Engineer: This site asks a binder to cover exposed aromatic side chains and loop backbone while accommodating several acidic residues. The target is an IrrE N-terminal-like domain-containing protein from Gammaproteobacteria, and the binder is an 80-residue minibinder.

Target: MNTVEPSVTRCEELGLSALRALYEPLGLQVVEVAAGENIPGSYWGECEAGLIGNRLYLRGDTPVHSALHEGCHWLCADQGRRAQLHTDAGGDDIEENAVCYLQCLLAERIAGYSRARCFADMDAWGYHFMLGSAQAWFGQDAEDAIARLRQIAPQFLD

Starting design: GLEKYSPILKEYHPKYGDEMLEIFLRVFKKYGAIEPKTERQFMQVMHGFLDELIELFVEKAGMSKREAYKVAQRLALKLR

Here is the predicted structure of the unmutated complex.
């Protein structure tokens, strides 16, 4: 059993403005949660991002990969589903893979972050990929995710 | 219950037979009783569930590694 929390990039390391710059032009509001306060919509009640409707709740200790994963659920949802979104109300397994693919794409658009850091953070956090790593999966085994993403959010696949 | 897994199991049963079903039930009995309270505990349970399903699907049910992974991943999403 691993008793040490993995060392991953936290939102406070980049500043929440970096996340706002990605999400707010796309219509997703980033709401800052003060240190020590519960994150609305966070399923486990810890540092993970919370998504309720069109608002993404982040705290300084929220991992950037979590902020990306939940925000990408919002981006992959159609307009009718967004108003009813709550963390963990996502779609099927192919949509979940599309979310993972999109978060790797968008990691490159966050100031101070990168796709390479996102791969490392996802692996350290415990995302499970057949080829053993997020990087290998992204480059070699993501065809279903890409196909679904082309259907639901093609603007991100230029 | 187990009804939420039926579509997945039925989709693959004609190709892989009753051994696939026996493996799923055995592994599900082991991991499905665990009630994680944190995301880290949940991820640990899911890793164990996935690893054991994939290993047994390949070794005992004769699935390719790619197919075993896809089936196991679909089953794991329903464990949430």
């Amino acid at each position: 059993m691993n008793t040490v929390e993995p060392s991953v990039t936290r939102c406070e390391e980049l500043g929440l403005s970096a996340l706002r710059a990605l999400y707010e032009p796309l219509g997703l509001q980033v709401v800052e949660v003060a240190a020590g306060e519960n994150i609305p919509g966070s399923y486990w009640g810890e540092c993970e991002a919370g998504l309720i409707g069109n608002r993404l709740y982040l705290r300084g200790d929220t991992p950037v990969h979590s902020a990306l994963h939940e925000g990408c659920h919002w981006l992959c949802a159609d307009q009718g589903r967004r108003a009813q979104l709550h963390t963990d109300a996502g779609g099927d397994d192919i949509e979940e893979n599309a979310v993972c693919y999109l978060q790797c794409l968008l990691a490159e658009r966050i100031a101070g972050y990168s796709r390479a850091r996102c791969f490392a953070d996802m692996d350290a956090w415990g995302y499970h990929f057949m080829l053993g790593s997020a990087q290998a999966w992204f480059g070699q085994d993501a065809e279903d995710a890409i196909a679904r993403l082309r259907q639901i959010a093609p603007q991100f696949l230029d | 219950g187990l009804e939420k897994y039926s579509p997945i199991l039925k989709e693959y049963h004609p190709k892989y037979g009753d051994e696939m079903l026996e493996i799923f039930l055995r592994v599900f009995k082991k991991y499905g009783a665990i009630e994680p309270k944190t995301e880290r505990q949940f991820m640990q349970v899911m890793h164990g569930f996935l690893d054991e399903l994939i290993e047994l699907f390949v070794e005992k049910a004769g699935m390719s590694k790619r197919e075993a992974y896809k089936v196991a991943q679909r089953l794991a999403l329903k464990l949430r």

Analyst: All structures and binding effects here are computed estimates, untested by experiment.

Engineer: Does E39V impair binding to the target?

Analyst: Yes, predicted binding is impaired. In binder helix 3, E39 lies against target W44 and E48 and hydrogen-bonds to target W125. Valine cannot make that side-chain bond, which may matter, though the variant has no reliable pose.

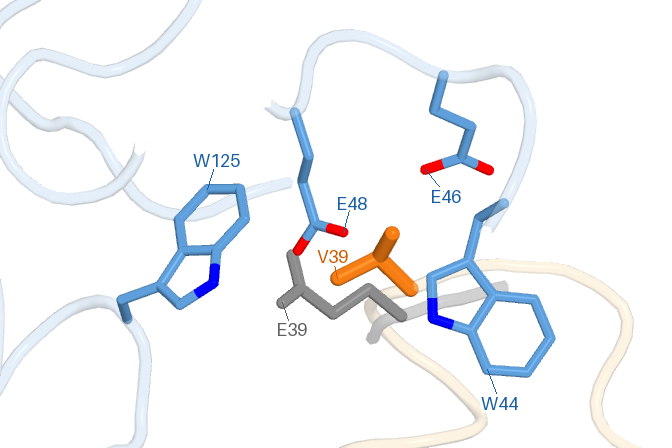
E39V beside target W44, E48 and W125, with the old side chain gray, the new one orange and target residues blue. Dashes in these pictures mark polar contacts in a single prediction; the text follows the consensus of the predictions, so the two can differ.

Engineer: I only have budget for designs that improve binding. Does R40S/Y69V qualify?

Analyst: It doesn't; predicted binding drops sharply. Binder R40 hydrogen-bonds to the backbone of target V4, while Y69, in helix 4, bonds to the backbone of target H128 and covers H128 through M130. Smaller side chains probably sacrifice these contacts, but the pose is uncertain and neither substitution is isolated.

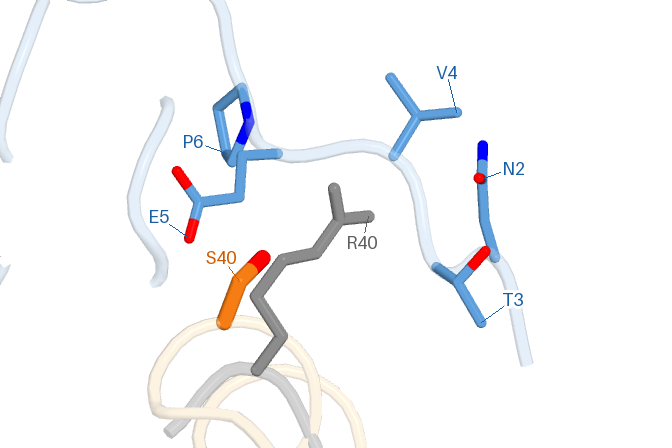
R40S beside target N2 through P6.

Engineer: Assuming F42L were built, would it beat the running best?

Analyst: Probably not; it is predicted to fall short. F42 in binder helix 3 rests on target W44. Short, branched leucine may cover that ring less well, although the model cannot place this design reliably.

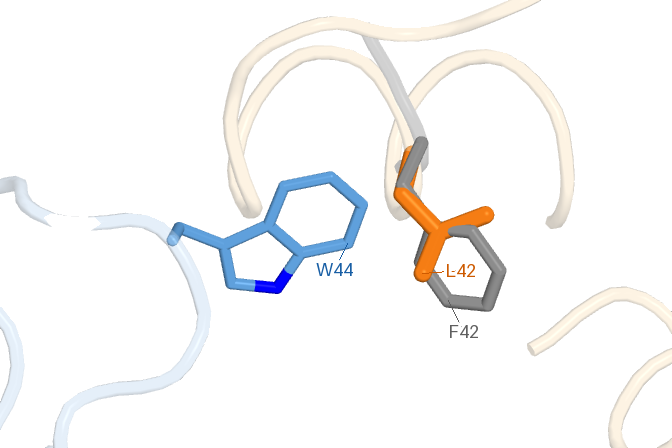
F42L beside target W44.

Engineer: Does K65E/R74K impair binding?

Analyst: No, it improves predicted binding and becomes the running best. In binder helix 4, position 65 only grazes target M130 before and after. K74 stays against target D93 but lacks arginine's salt bridge in this model. These contacts don't explain the gain.

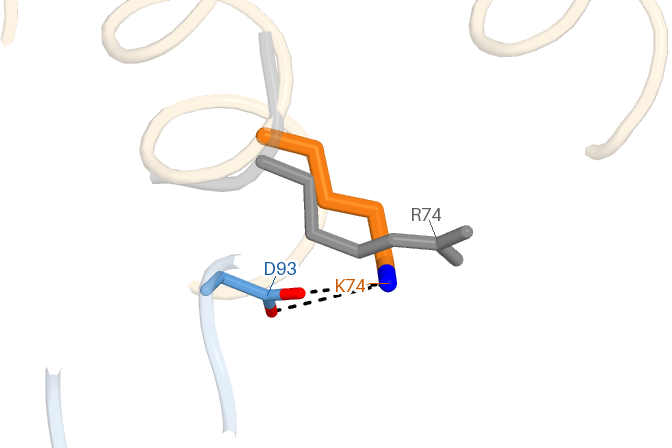
R74K beside target D93.

Engineer: Does D51Y qualify for my budget?

Analyst: It doesn't; expected binding falls steeply. D51 in binder helix 3 hydrogen-bonds to target H128. A bulky tyrosine plausibly disrupts that compact polar pairing, but there is no dependable pose to check.

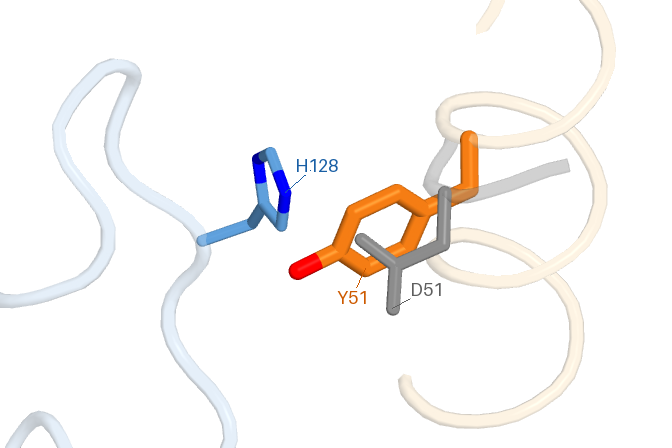
D51Y beside target H128.

Engineer: If built, would H47F beat the running best?

Analyst: Probably not; it is predicted to fall far short. H47 in binder helix 3 sits against target G126 and H128. The variant's placement is unresolved, but this loop may prefer a smaller, polar ring.

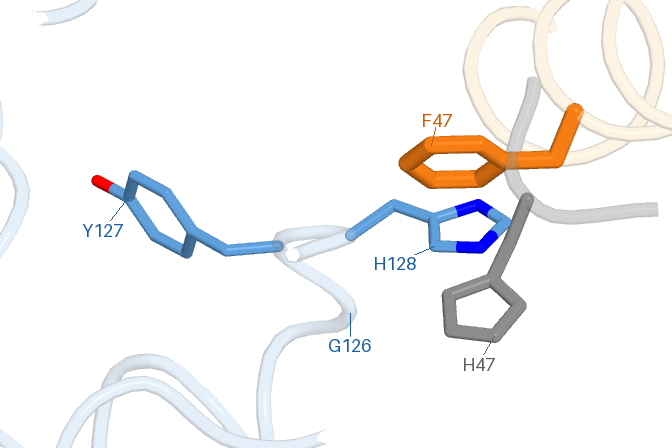
H47F beside target G126, Y127 and H128.

Engineer: Does K37Q/R40E impair binding?

Analyst: Yes, predicted binding is severely impaired. Binder loop residue K37 only brushes target W44, while R40 now rests on target P6 and W125. The pair makes the binder more negative near target E5, E46 and E48, so repulsion is plausible, though no trustworthy pose emerges.

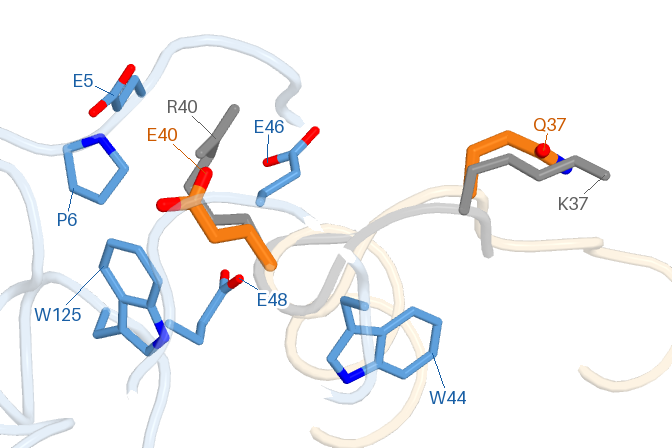
K37Q/R40E laid onto the earlier design's pose, near target E5, P6, W44 and W125.

Engineer: Does R40Y earn a place in the budget?

Analyst: It does; predicted binding rises greatly, making this the running best. Where arginine touches target P6 and W125, tyrosine also covers target V4 and E5, and binder Q41 gains contact with target M1. A broad ring seems to suit the surface between the target's N-terminal segment and W125.

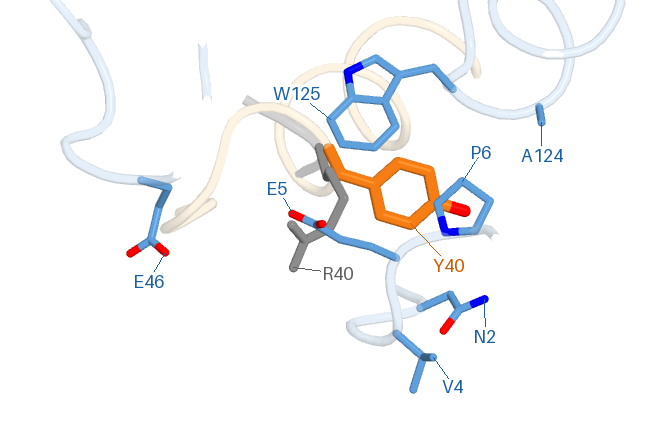
R40Y beside target V4, E5, P6 and W125.

Engineer: Would E65Y/Y69L outdo the running best?

Analyst: Probably not; its modelled binding is far weaker. Binder Y69 covers target H128 through M130 and hydrogen-bonds to that loop's backbone. Leucine keeps only the M130 contact, and binder Q73 and K74 lose interactions with target D93. New packing by binder Y65 and R66 on target M130 apparently cannot compensate.

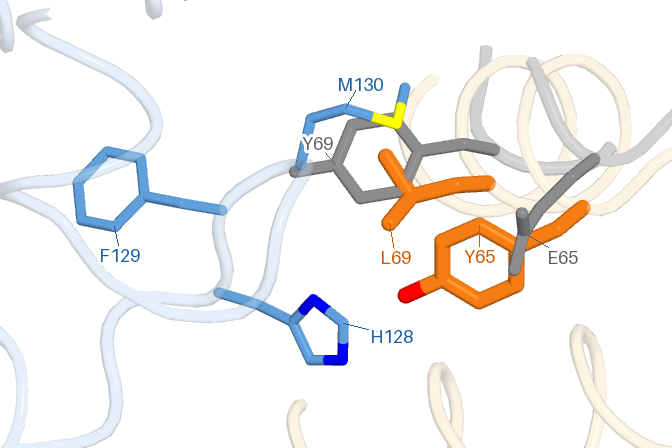
E65Y/Y69L beside target H128, F129 and M130.

Engineer: Does Y69F/K74E impair binding?

Analyst: Yes, computed binding is weaker. Phenylalanine keeps the packing on target H128 through M130 but lacks the hydroxyl that bonds to their backbone. Binder K74 forms a salt bridge with target D93 in the running best, whereas glutamate puts like charges together. Either substitution could account for the loss.

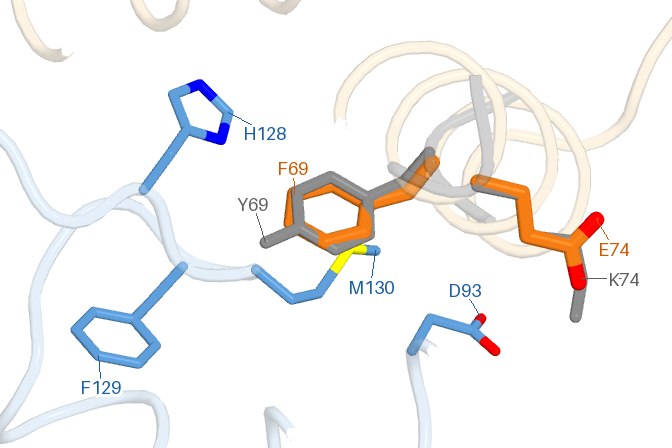
Y69F/K74E beside target D93 and H128 through M130.

Engineer: Does L50M/R66H qualify for the budget?

Analyst: It qualifies; predicted binding goes up, and both substitutions join the running best. M50 in binder helix 3 keeps leucine's contact with target H128. In helix 4, H66 trades a salt bridge with target D141 for a hydrogen bond and rests on target M130. Binder R80 also gains contact with target Y43. The fit may be closer, but neither substitution can be credited alone.

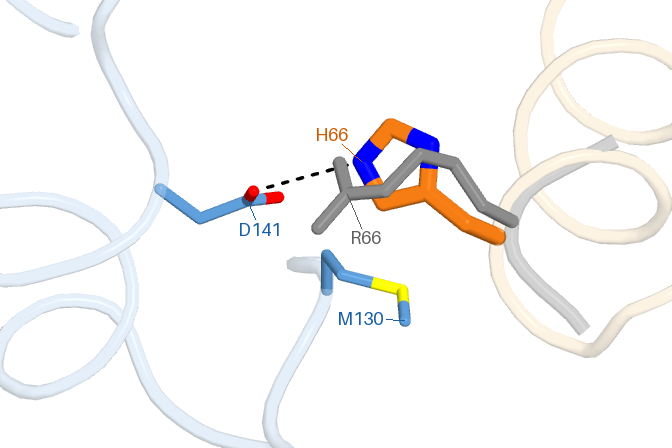
R66H beside target M130 and D141.

Engineer: Assuming E39Y were built, would it beat the running best?

Analyst: Probably not; it is expected to fall far short. Tyrosine touches target W44, E48 and W125 but loses glutamate's hydrogen bond to W125, and binder contacts with target M1 and Y43 disappear. That bond may be worth more than relieving the charge repulsion with target E48.

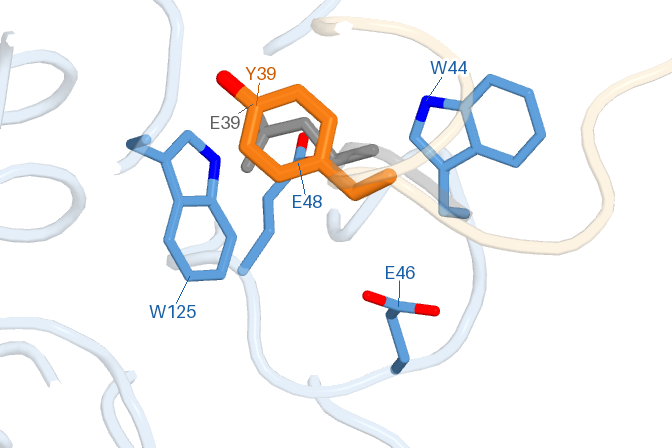
E39Y beside target W44, E48 and W125.

Engineer: Does I54M/Y69Q impair binding?

Analyst: Yes, heavily, according to the prediction. I54 in binder helix 3 scarcely reaches target H128, whereas Y69 now bonds to the backbone of target H128, F129 and M130. Losing tyrosine is the likelier cause, but the substitutions come together and the pose is uncertain.

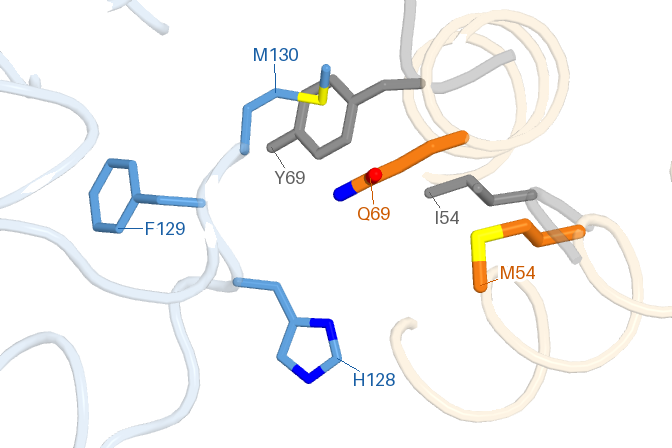
I54M/Y69Q beside target H128, F129 and M130.

Engineer: Does Y40F/F42M make the budget?

Analyst: It doesn't; predicted binding is about flat, so the running best stays. Binder F40 keeps tyrosine's contacts and adds target N2 and T3, M42 still meets target W44, and binder R80 loses target Y43. Unless opposing effects cancel, position 40 needs no hydroxyl and flexible methionine can serve at 42.

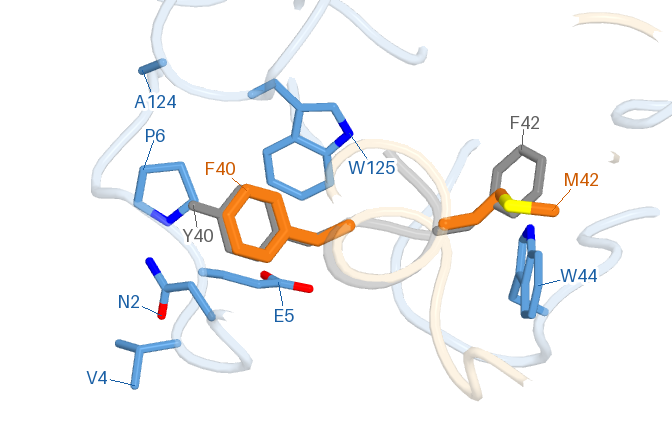
Y40F/F42M beside target V4, P6, W44 and W125.

Engineer: Would V45P, once built, beat the running best?

Analyst: Probably not; modelled binding is much weaker. Binder V45 only skims target M1, proline makes no stable contact, and binder Q41 loses M1 too. Proline lacks a backbone amide hydrogen and may distort helix 3, which carries much of the interface.

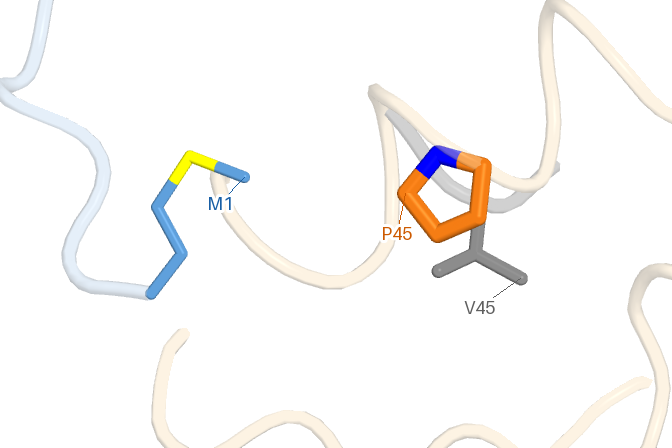
V45P beside target M1.

Engineer: Does E39I impair binding?

Analyst: Yes, predicted binding is greatly impaired. Isoleucine keeps contact with target W44 and bonds through its backbone to target E46, but the hydrogen bond to target W125 goes, as does binder K74's salt bridge. As with valine and tyrosine, packing seems unable to replace the carboxylate.

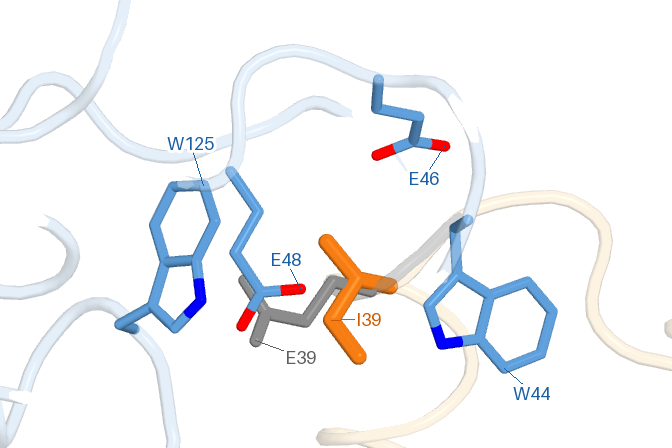
E39I beside target W44, E46, E48 and W125.

Engineer: Does H47R/M50E qualify for the budget?

Analyst: It doesn't; computed binding drops sharply. Binder R47 keeps target H128 but loses G126. Binder E50 gains a hydrogen bond to target H128, yet binder Y69 loses its packing there and its bond to target F129. The pair may unsettle the fit around this loop.

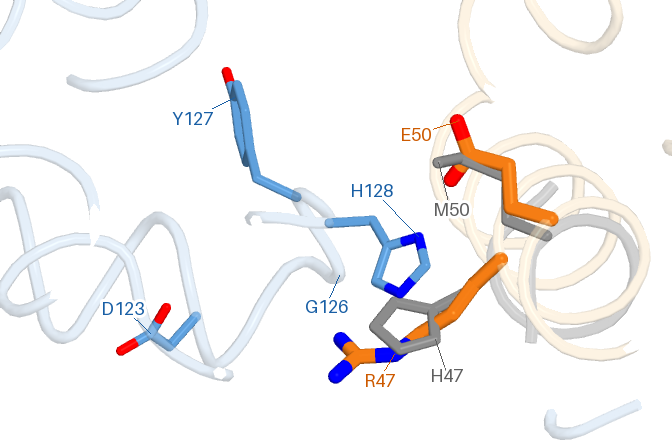
H47R/M50E beside target G126, Y127 and H128.

Engineer: If H47K/A61L were built, would it beat the running best?

Analyst: Probably not; it is predicted to fall short. Lysine also loses target G126, and binder Y69 gives up its bonds to target F129 and M130. Position 61 in binder helix 3 has no lasting target contact either way, so losing histidine is the likelier cause, though it is not isolated.

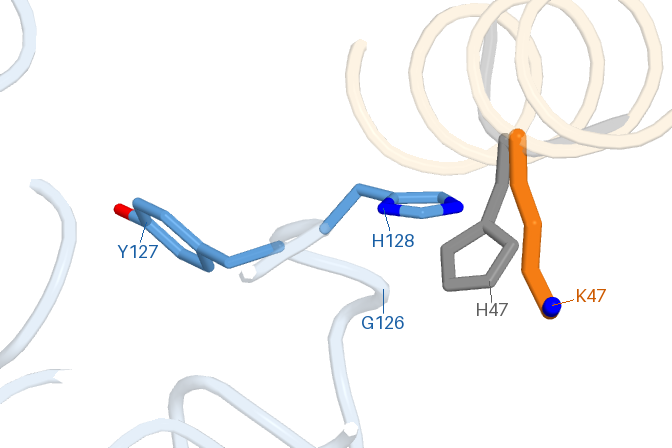
H47K beside target G126, Y127 and H128.

Engineer: Which design is best overall?

Analyst: The one carrying R40Y/L50M/K65E/R66H/R74K. It is predicted to bind far better than the start, with a confidently modelled interface.

Final design: GLEKYSPILKEYHPKYGDEMLEIFLRVFKKYGAIEPKTEYQFMQVMHGFMDELIELFVEKAGMSEHEAYKVAQKLALKLR

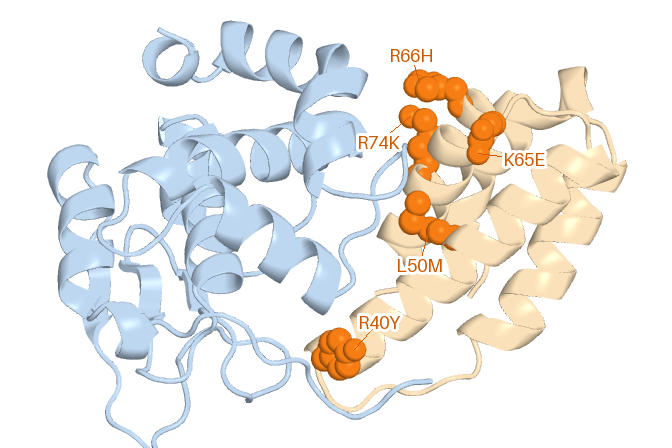
The final complex, with the target pale blue, the binder pale orange and side chains that differ from the start as orange spheres.

Engineer: What does this target want from a binder?

Analyst: The predictions favor an aromatic ring at binder position 40, spanning the target's N-terminal segment and W125, beside a glutamate at 39 that hydrogen-bonds to that tryptophan. At binder position 42, phenylalanine, or possibly methionine, covers target W44.

Around the target loop from G126 to M130, they favor binder H47, D51 and Y69, whose ring supplies packing while its hydroxyl reaches the backbone. Binder M50 with H66, and E65 with K74, are supported only as pairs, with K74 keeping a positive charge beside target D93.

They argue against hydrophobic replacements at binder position 39, leucine at 42, proline within helix 3, and larger or longer side chains at 47 and 51. On the less direct evidence of paired substitutions, they also disfavor replacing Y69 or putting acidic residues at 40, 50 or 74.